Side-chain swaps in a minibinder against an Arcobacteraceae protein

The target was a dinitrogenase iron-molybdenum cofactor biosynthesis domain-containing protein from Arcobacteraceae, or possibly one domain of it.

Target sequence: MITFPVKTNKENAAVSPLFGKAKYFAFYDGANLTVEKNPFDHGSELINWFLKKGVKDIVIKEMGINPYKKLKDTSINIYYAGDARITSNELIEKYNNKDLEVLNEEKMNLIIKNHESSHTHGHEHIH

Starting minibinder, 63 residues: SAESLREMIEVLRNYMRRLRRRLRRARRNPGDPENQRRIASIEIDLAEHERIEAEAEAELAAV

Predicted complex (target, then binder):
Amino acid sequence: MITFPVKTNKENAAVSPLFGKAKYFAFYDGANLTVEKNPFDHGSELINWFLKKGVKDIVIKEMGINPYKKLKDTSINIYYAGDARITSNELIEKYNNKDLEVLNEEKMNLIIKNHESSHTHGHEHIH
Amino acid sequence: SAESLREMIEVLRNYMRRLRRRLRRARRNPGDPENQRRIASIEIDLAEHERIEAEAEAELAAV
Repeated sequence: MITFPVKTNKENAAVSPLFGKAKYFAFYDGANLTVEKNPFDHGSELINWFLKKGVKDIVIKEMGINPYKKLKDTSINIYYAGDARITSNELIEKYNNKDLEVLNEEKMNLIIKNHESSHTHGHEHIH
Repeated sequence: SAESLREMIEVLRNYMRRLRRRLRRARRNPGDPENQRRIASIEIDLAEHERIEAEAEAELAAV
């Protein structure tokens, strides 16, 4: 089973750049896609939810350090969705064709660094 | 929760600022067909996030 964050409660929803704050997650078992509302406030709680659902693979755009710490203790594989807008159907096609980039620890550290720096004072991100 | 909604709105606004920056950059070279496709994709993405932010702000106002 593969999961990825989506923007809307739609069958072909666009992949969300959010992870812990994503409103919905899509679950694809190889035949059926279901969209579920995220019931958690924090990304670290998602990993236990994914394990209970039998998730083997996740696809992300961004991720914070806290969910990644829990994810490292699992056998779940991490793939990259890219920075461009992509729909659920496009993502599943790329996944099935093995066209998604696998995120190793080095690449995940870069993603985490970029995510964590967007939560600090950069002149473009101050509220 | 209200705190969770405020955090989500902040993340959405930060992402939209990045999209607007990328949109401006792509518009500097409008004759490039790849940039035309990039502009169209970013405009759709930005419109989607504007709706999601508006929904989150409405939810926060109702809390």

The site lay mostly on target loops, combining the nonpolar Pro17 and Leu18, the basic Lys7, Lys21, Lys23 and Arg85, and the acidic Asp41, Glu62 and Asp83. The binder faced it with two helices. Each design made one swap in the template, meaning the best design so far. All structures and outcomes here were predicted by computation, with none checked by experiment.

1. Changing serine 41 to alanine, in the binder's second helix, gave a design that ranked worse. Both side chains only grazed target Arg85. Elsewhere, binder His49 gained a hydrogen bond to target Lys7, but binder Glu7 stopped packing against target Lys21, and binder Glu59 lost its salt bridge to target Lys23. Those distant losses may have mattered, since the local contact explained little.

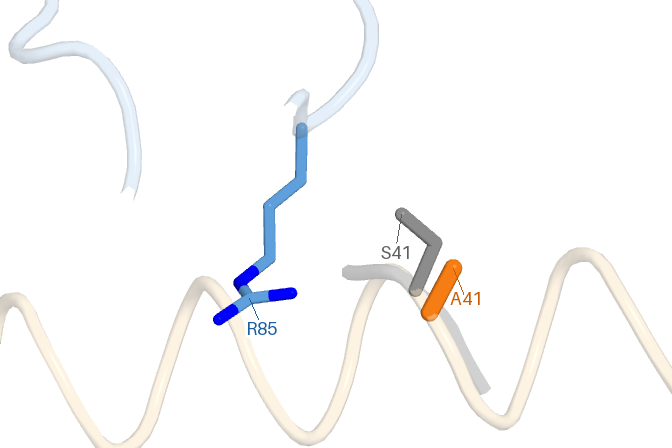
Serine 41 to alanine near target Arg85, with the old side chain gray, the new one orange and the target blue. Throughout, dashed lines are the polar contacts of just the one model drawn; a bond that most other predictions lack is treated as absent in the text.

2. The swap of glutamate 48 to arginine, also in the second helix, was expected to reduce affinity sharply. The glutamate had rested against target Lys7 and Arg85, forming salt bridges with both, whereas the variant could not be placed reliably. A positive charge beside these basic residues probably turned attraction into repulsion.

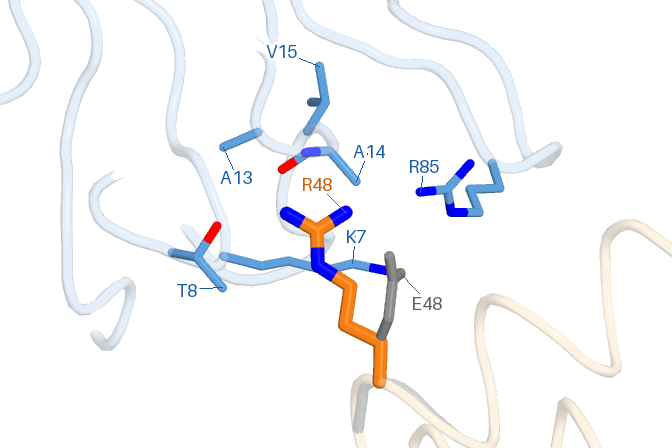
Glutamate 48 to arginine, with target Lys7, Ala14 and Arg85.

3. With serine 4 to tryptophan, early in the first helix, the design ranked better. Serine's hydrogen bond to target Asp41 gave way to packing against Asp41 and Lys21, and binder Met8 gained contact with target Lys23. A broad indole ring can cover the hydrocarbon stem of a lysine, which may have been worth more than the hydrogen bond. This design became the template.

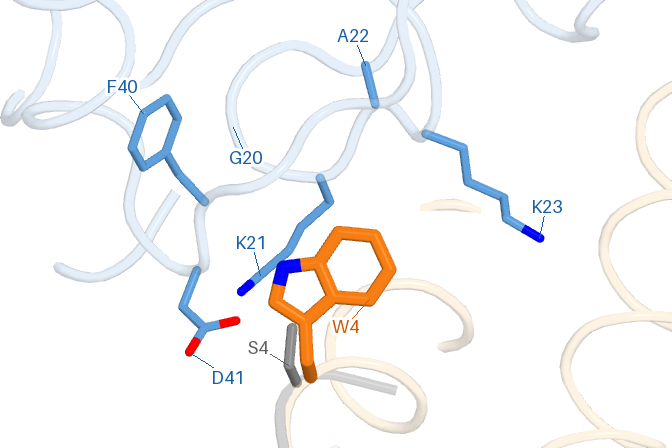
Serine 4 to tryptophan, with target Gly20, Lys21, Lys23 and Asp41.

4. Aspartate 45 to methionine, in the second helix, ranked far worse. Aspartate had formed a salt bridge with target Lys7 and leaned against target Arg85; with methionine, no dependable binding arrangement emerged. The longer, uncharged side chain presumably could not replace an acid in this positive patch.

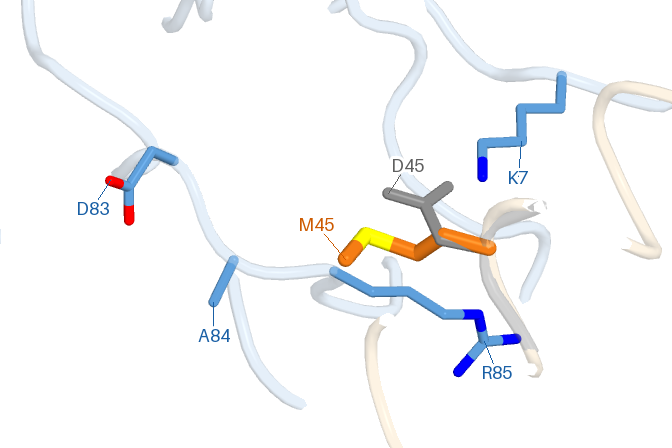
Aspartate 45 to methionine, with target Lys7, Asp83 and Arg85.

5. Swapping histidine 49 to glutamine left the ranking essentially unchanged. From the second helix, either residue lay against target Lys7 and Pro17, suggesting that the contact did not require histidine's ring. The template kept histidine.

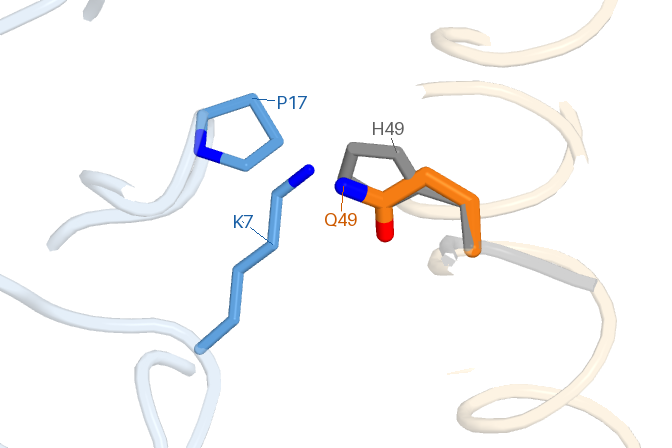
Histidine 49 to glutamine beside target Lys7 and Pro17.

6. In the first helix, methionine 8 to alanine was expected to reduce affinity. Methionine had reached both Lys21 and Lys23 of the target, while alanine reached only Lys21. A lone methyl group was probably too short to cover the same surface, and methionine stayed.

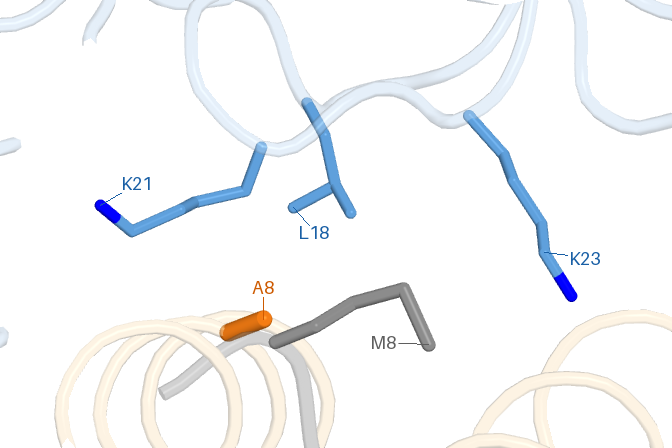
Methionine 8 to alanine, with target Leu18, Lys21 and Lys23.

7. The design carrying tyrosine 15 to glutamine, in the first helix, ranked much worse. Tyrosine had packed against target Pro17. Glutamine kept that contact and added hydrogen bonds to the Pro17 backbone and target Glu62, but binder Glu7, Met8 and His49 lost their packing against target Lys21, Lys23 and Lys7, respectively. Aromatic rings pair well with proline, so tyrosine may have seated the binder in a way that extra hydrogen bonds could not.

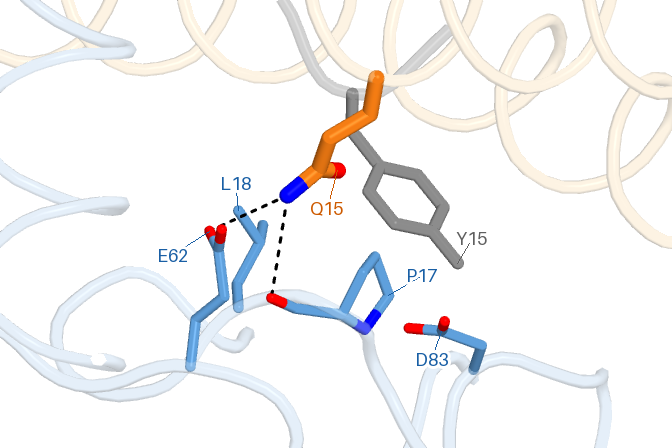
Tyrosine 15 to glutamine, with target Pro17, Leu18, Glu62 and Asp83.

8. A large drop in predicted affinity followed the swap of glutamate 48 to glutamine. Where the template had salt bridges to target Lys7 and Arg85, the variant had no trustworthy placement. Glutamine is nearly the same size as glutamate but neutral, which pointed to the negative charge itself as the important feature.

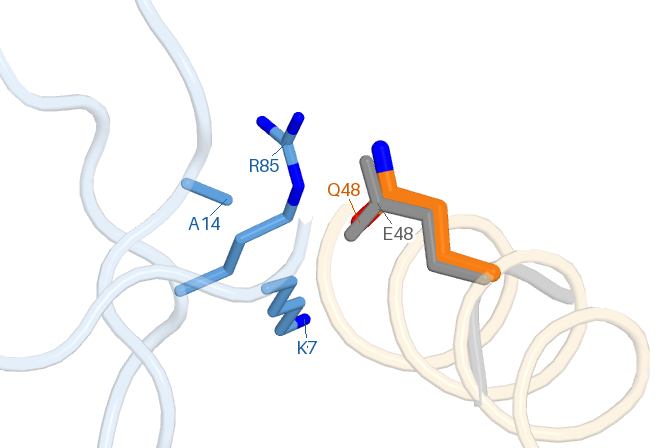
Glutamate 48 to glutamine near target Lys7, Ala14 and Arg85.

9. Histidine 49 to isoleucine was expected to enhance affinity. Isoleucine met the same target residues, Lys7 and Pro17. Binder Met8 gained packing against target Leu18, as did binder Glu10 against target His119, while binder Glu48 lost its packing with target Arg85 but kept the salt bridge. Since polar glutamine had made no difference here, a branched hydrocarbon plausibly suited the proline ring and lysine stem better. Ile49 joined Trp4 in the template.

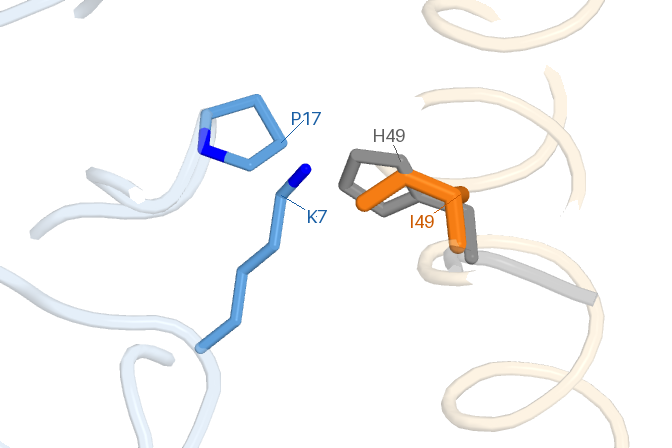
Histidine 49 to isoleucine beside target Lys7 and Pro17.

10. Changing tyrosine 15 to arginine made the design rank far worse. The tyrosine had rested on target Pro17, and the prediction could not settle on a complex for the variant. A flexible, charged chain was probably a poor substitute for a flat ring against proline.

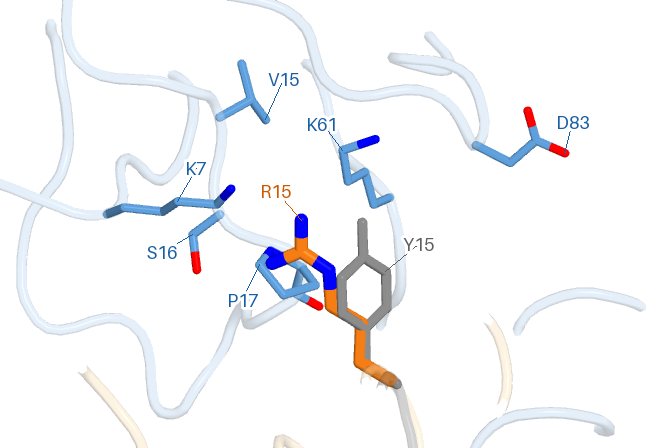
Tyrosine 15 to arginine, with target Lys7, Pro17, Lys61 and Asp83.

11. Tyrosine 15 to isoleucine was expected to reduce affinity greatly. The binder's position became uncertain, leaving no clear counterpart to tyrosine's contact with target Pro17. With polar, charged and aliphatic replacements all faring badly, the position seemed to need tyrosine's shape or aromatic character, beyond simple hydrophobicity.

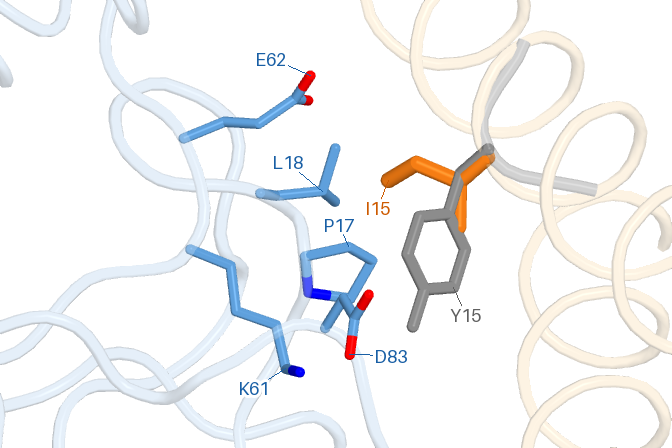
Tyrosine 15 to isoleucine, with target Pro17, Leu18 and Glu62.

12. After the swap of glutamate 10 to threonine, in the first helix, the design ranked about level with the template. Glutamate had lain against target His119, whereas threonine merely brushed target Ser118. The histidine contact apparently contributed little, and the swap was not kept.

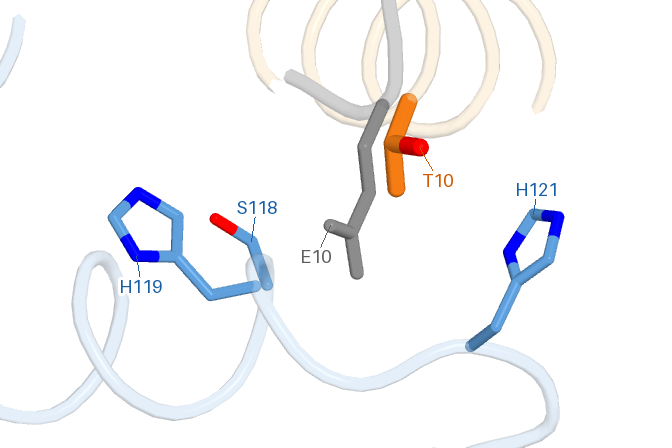
Glutamate 10 to threonine, with target Ser118, His119 and His121.

13. Arginine 18 to methionine, further along that helix, left predicted affinity much the same. Arginine had formed a salt bridge with target Glu62 in the starting design, but it held no consistent contact in this template, and neither did methionine. That bridge was perhaps too intermittent to matter much. Arginine remained.

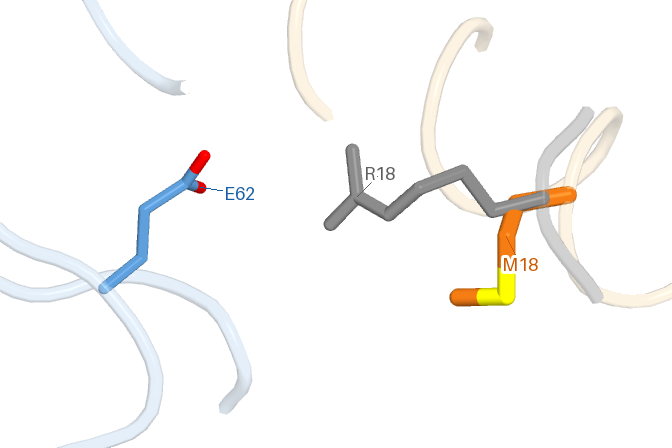
Arginine 18 to methionine near target Glu62.

14. In the binder's loop, asparagine 29 to aspartate made no appreciable difference to the ranking. Neither residue engaged the target in a lasting way, so the added charge was probably too remote to count. The template was unchanged.

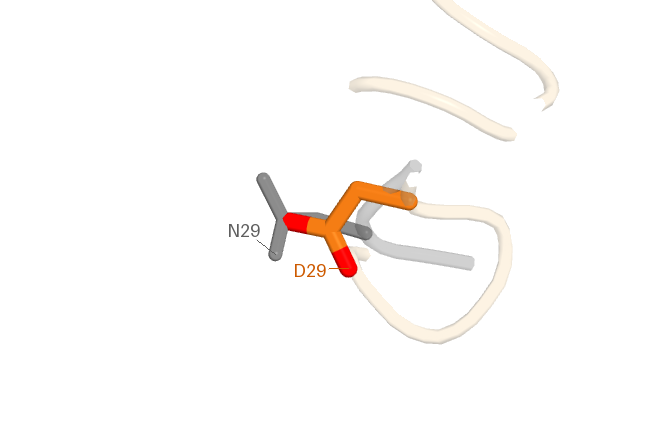
Asparagine 29 to aspartate, with no target residue near enough to be drawn.

15. The design with glutamate 48 to lysine ranked far worse. Glutamate had packed against target Lys7 and paired with the charges of Lys7 and Arg85; lysine yielded no credible complex. As with arginine, losing the acid and adding a repelling charge was the likely cause.

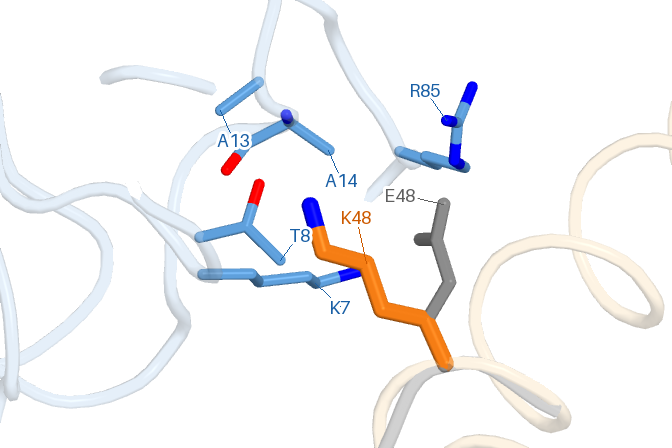
Glutamate 48 to lysine, with target Lys7, Ala14 and Arg85.

16. Swapping valine 11 to phenylalanine, in the first helix, was expected to enhance affinity. Valine had contacted only Leu18 on the target, while phenylalanine also reached Pro17, Glu62 and His115. Binder Trp4 additionally settled against target Gly20. The larger ring appeared to fill space that valine had left open, and Phe11 entered the template alongside Trp4 and Ile49.

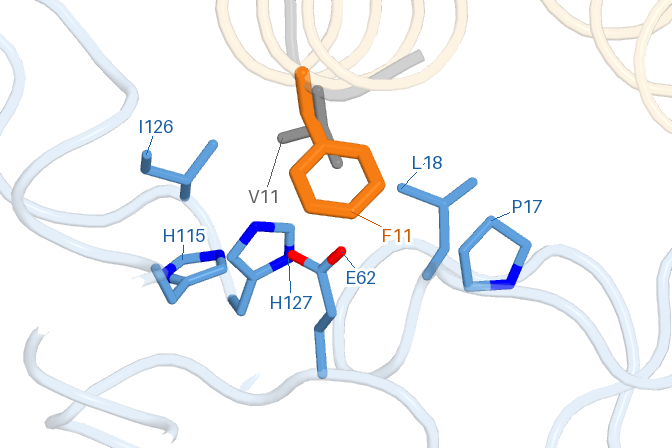
Valine 11 to phenylalanine, with target Pro17, Leu18, Glu62 and His115.

17. Near the end of the second helix, glutamate 59 to threonine ranked much worse. Glutamate had made a salt bridge to target Lys23, and the variant could not be positioned with any certainty. Short, neutral threonine presumably lacked both the reach and the charge for that pairing.

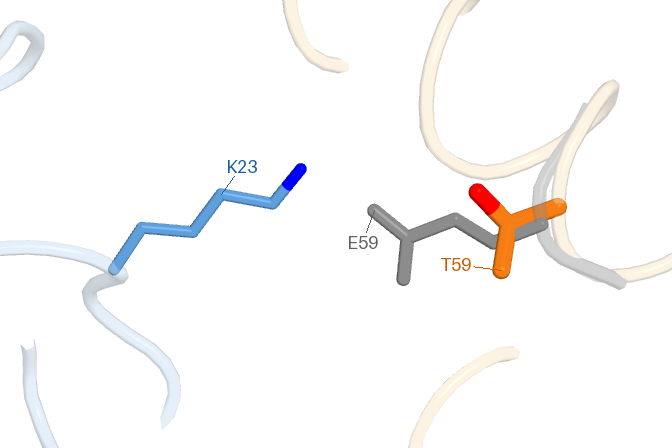
Glutamate 59 to threonine beside target Lys23.

18. Glutamate 48 to tyrosine was expected to reduce affinity severely. Tyrosine lay against target Lys7 and Pro17, the salt bridges to Lys7 and Arg85 were gone, and the binder shifted. Binder Tyr15 and Arg18 gained hydrogen bonds to the backbones of target Pro17 and Asn114, respectively, and binder Asp45 met Pro17. Meanwhile, binder Trp4 left target Gly20, binder Met8 left target Leu18, and binder Glu7 lost its salt bridge to target Lys21. The new contacts seemingly could not repay these losses, and glutamate stayed.

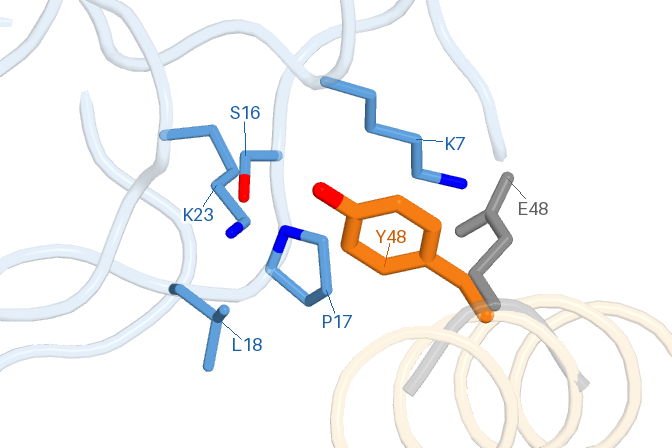
Glutamate 48 to tyrosine, with target Lys7, Pro17, Leu18 and Lys23.

The best overall was design 16, which combined serine 4 to tryptophan, histidine 49 to isoleucine and valine 11 to phenylalanine. It ranked far better than the start, and its interface was predicted with confidence.

Final sequence: SAEWLREMIEFLRNYMRRLRRRLRRARRNPGDPENQRRIASIEIDLAEIERIEAEAEAELAAV

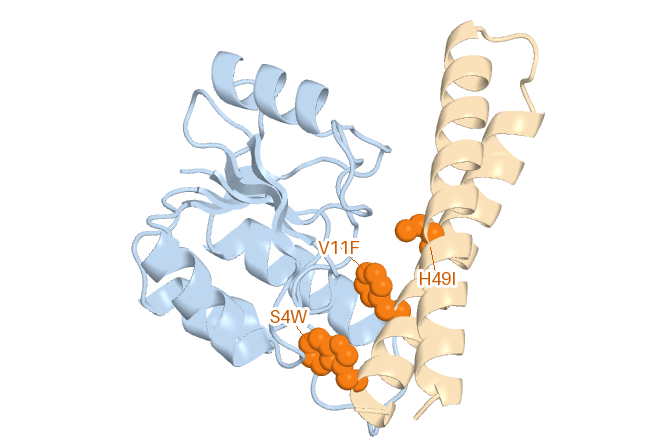
The final complex, with the target pale blue, the binder pale orange and the side chains that differ from the start as orange spheres.

The predictions favored a binder that covered the target's loops with substantial nonpolar side chains: tryptophan at position 4 and methionine at 8 around target Lys21, phenylalanine at 11 over target Pro17 and Leu18, and tyrosine at 15 and isoleucine at 49 against Pro17. They also favored acids opposite the target's basic residues, with binder Asp45 and Glu48 facing Lys7 and Arg85, and binder Glu59 facing Lys23. Binder positions 10, 18 and 29 each tolerated the one swap tried.

The predictions argued against removing those acids, reversing the charge at 48, replacing Tyr15 with a nonaromatic residue, or trimming Met8 or, for less evident reasons, Ser41 to alanine. Added contacts were favored when they left the salt bridges and aromatic packing in place.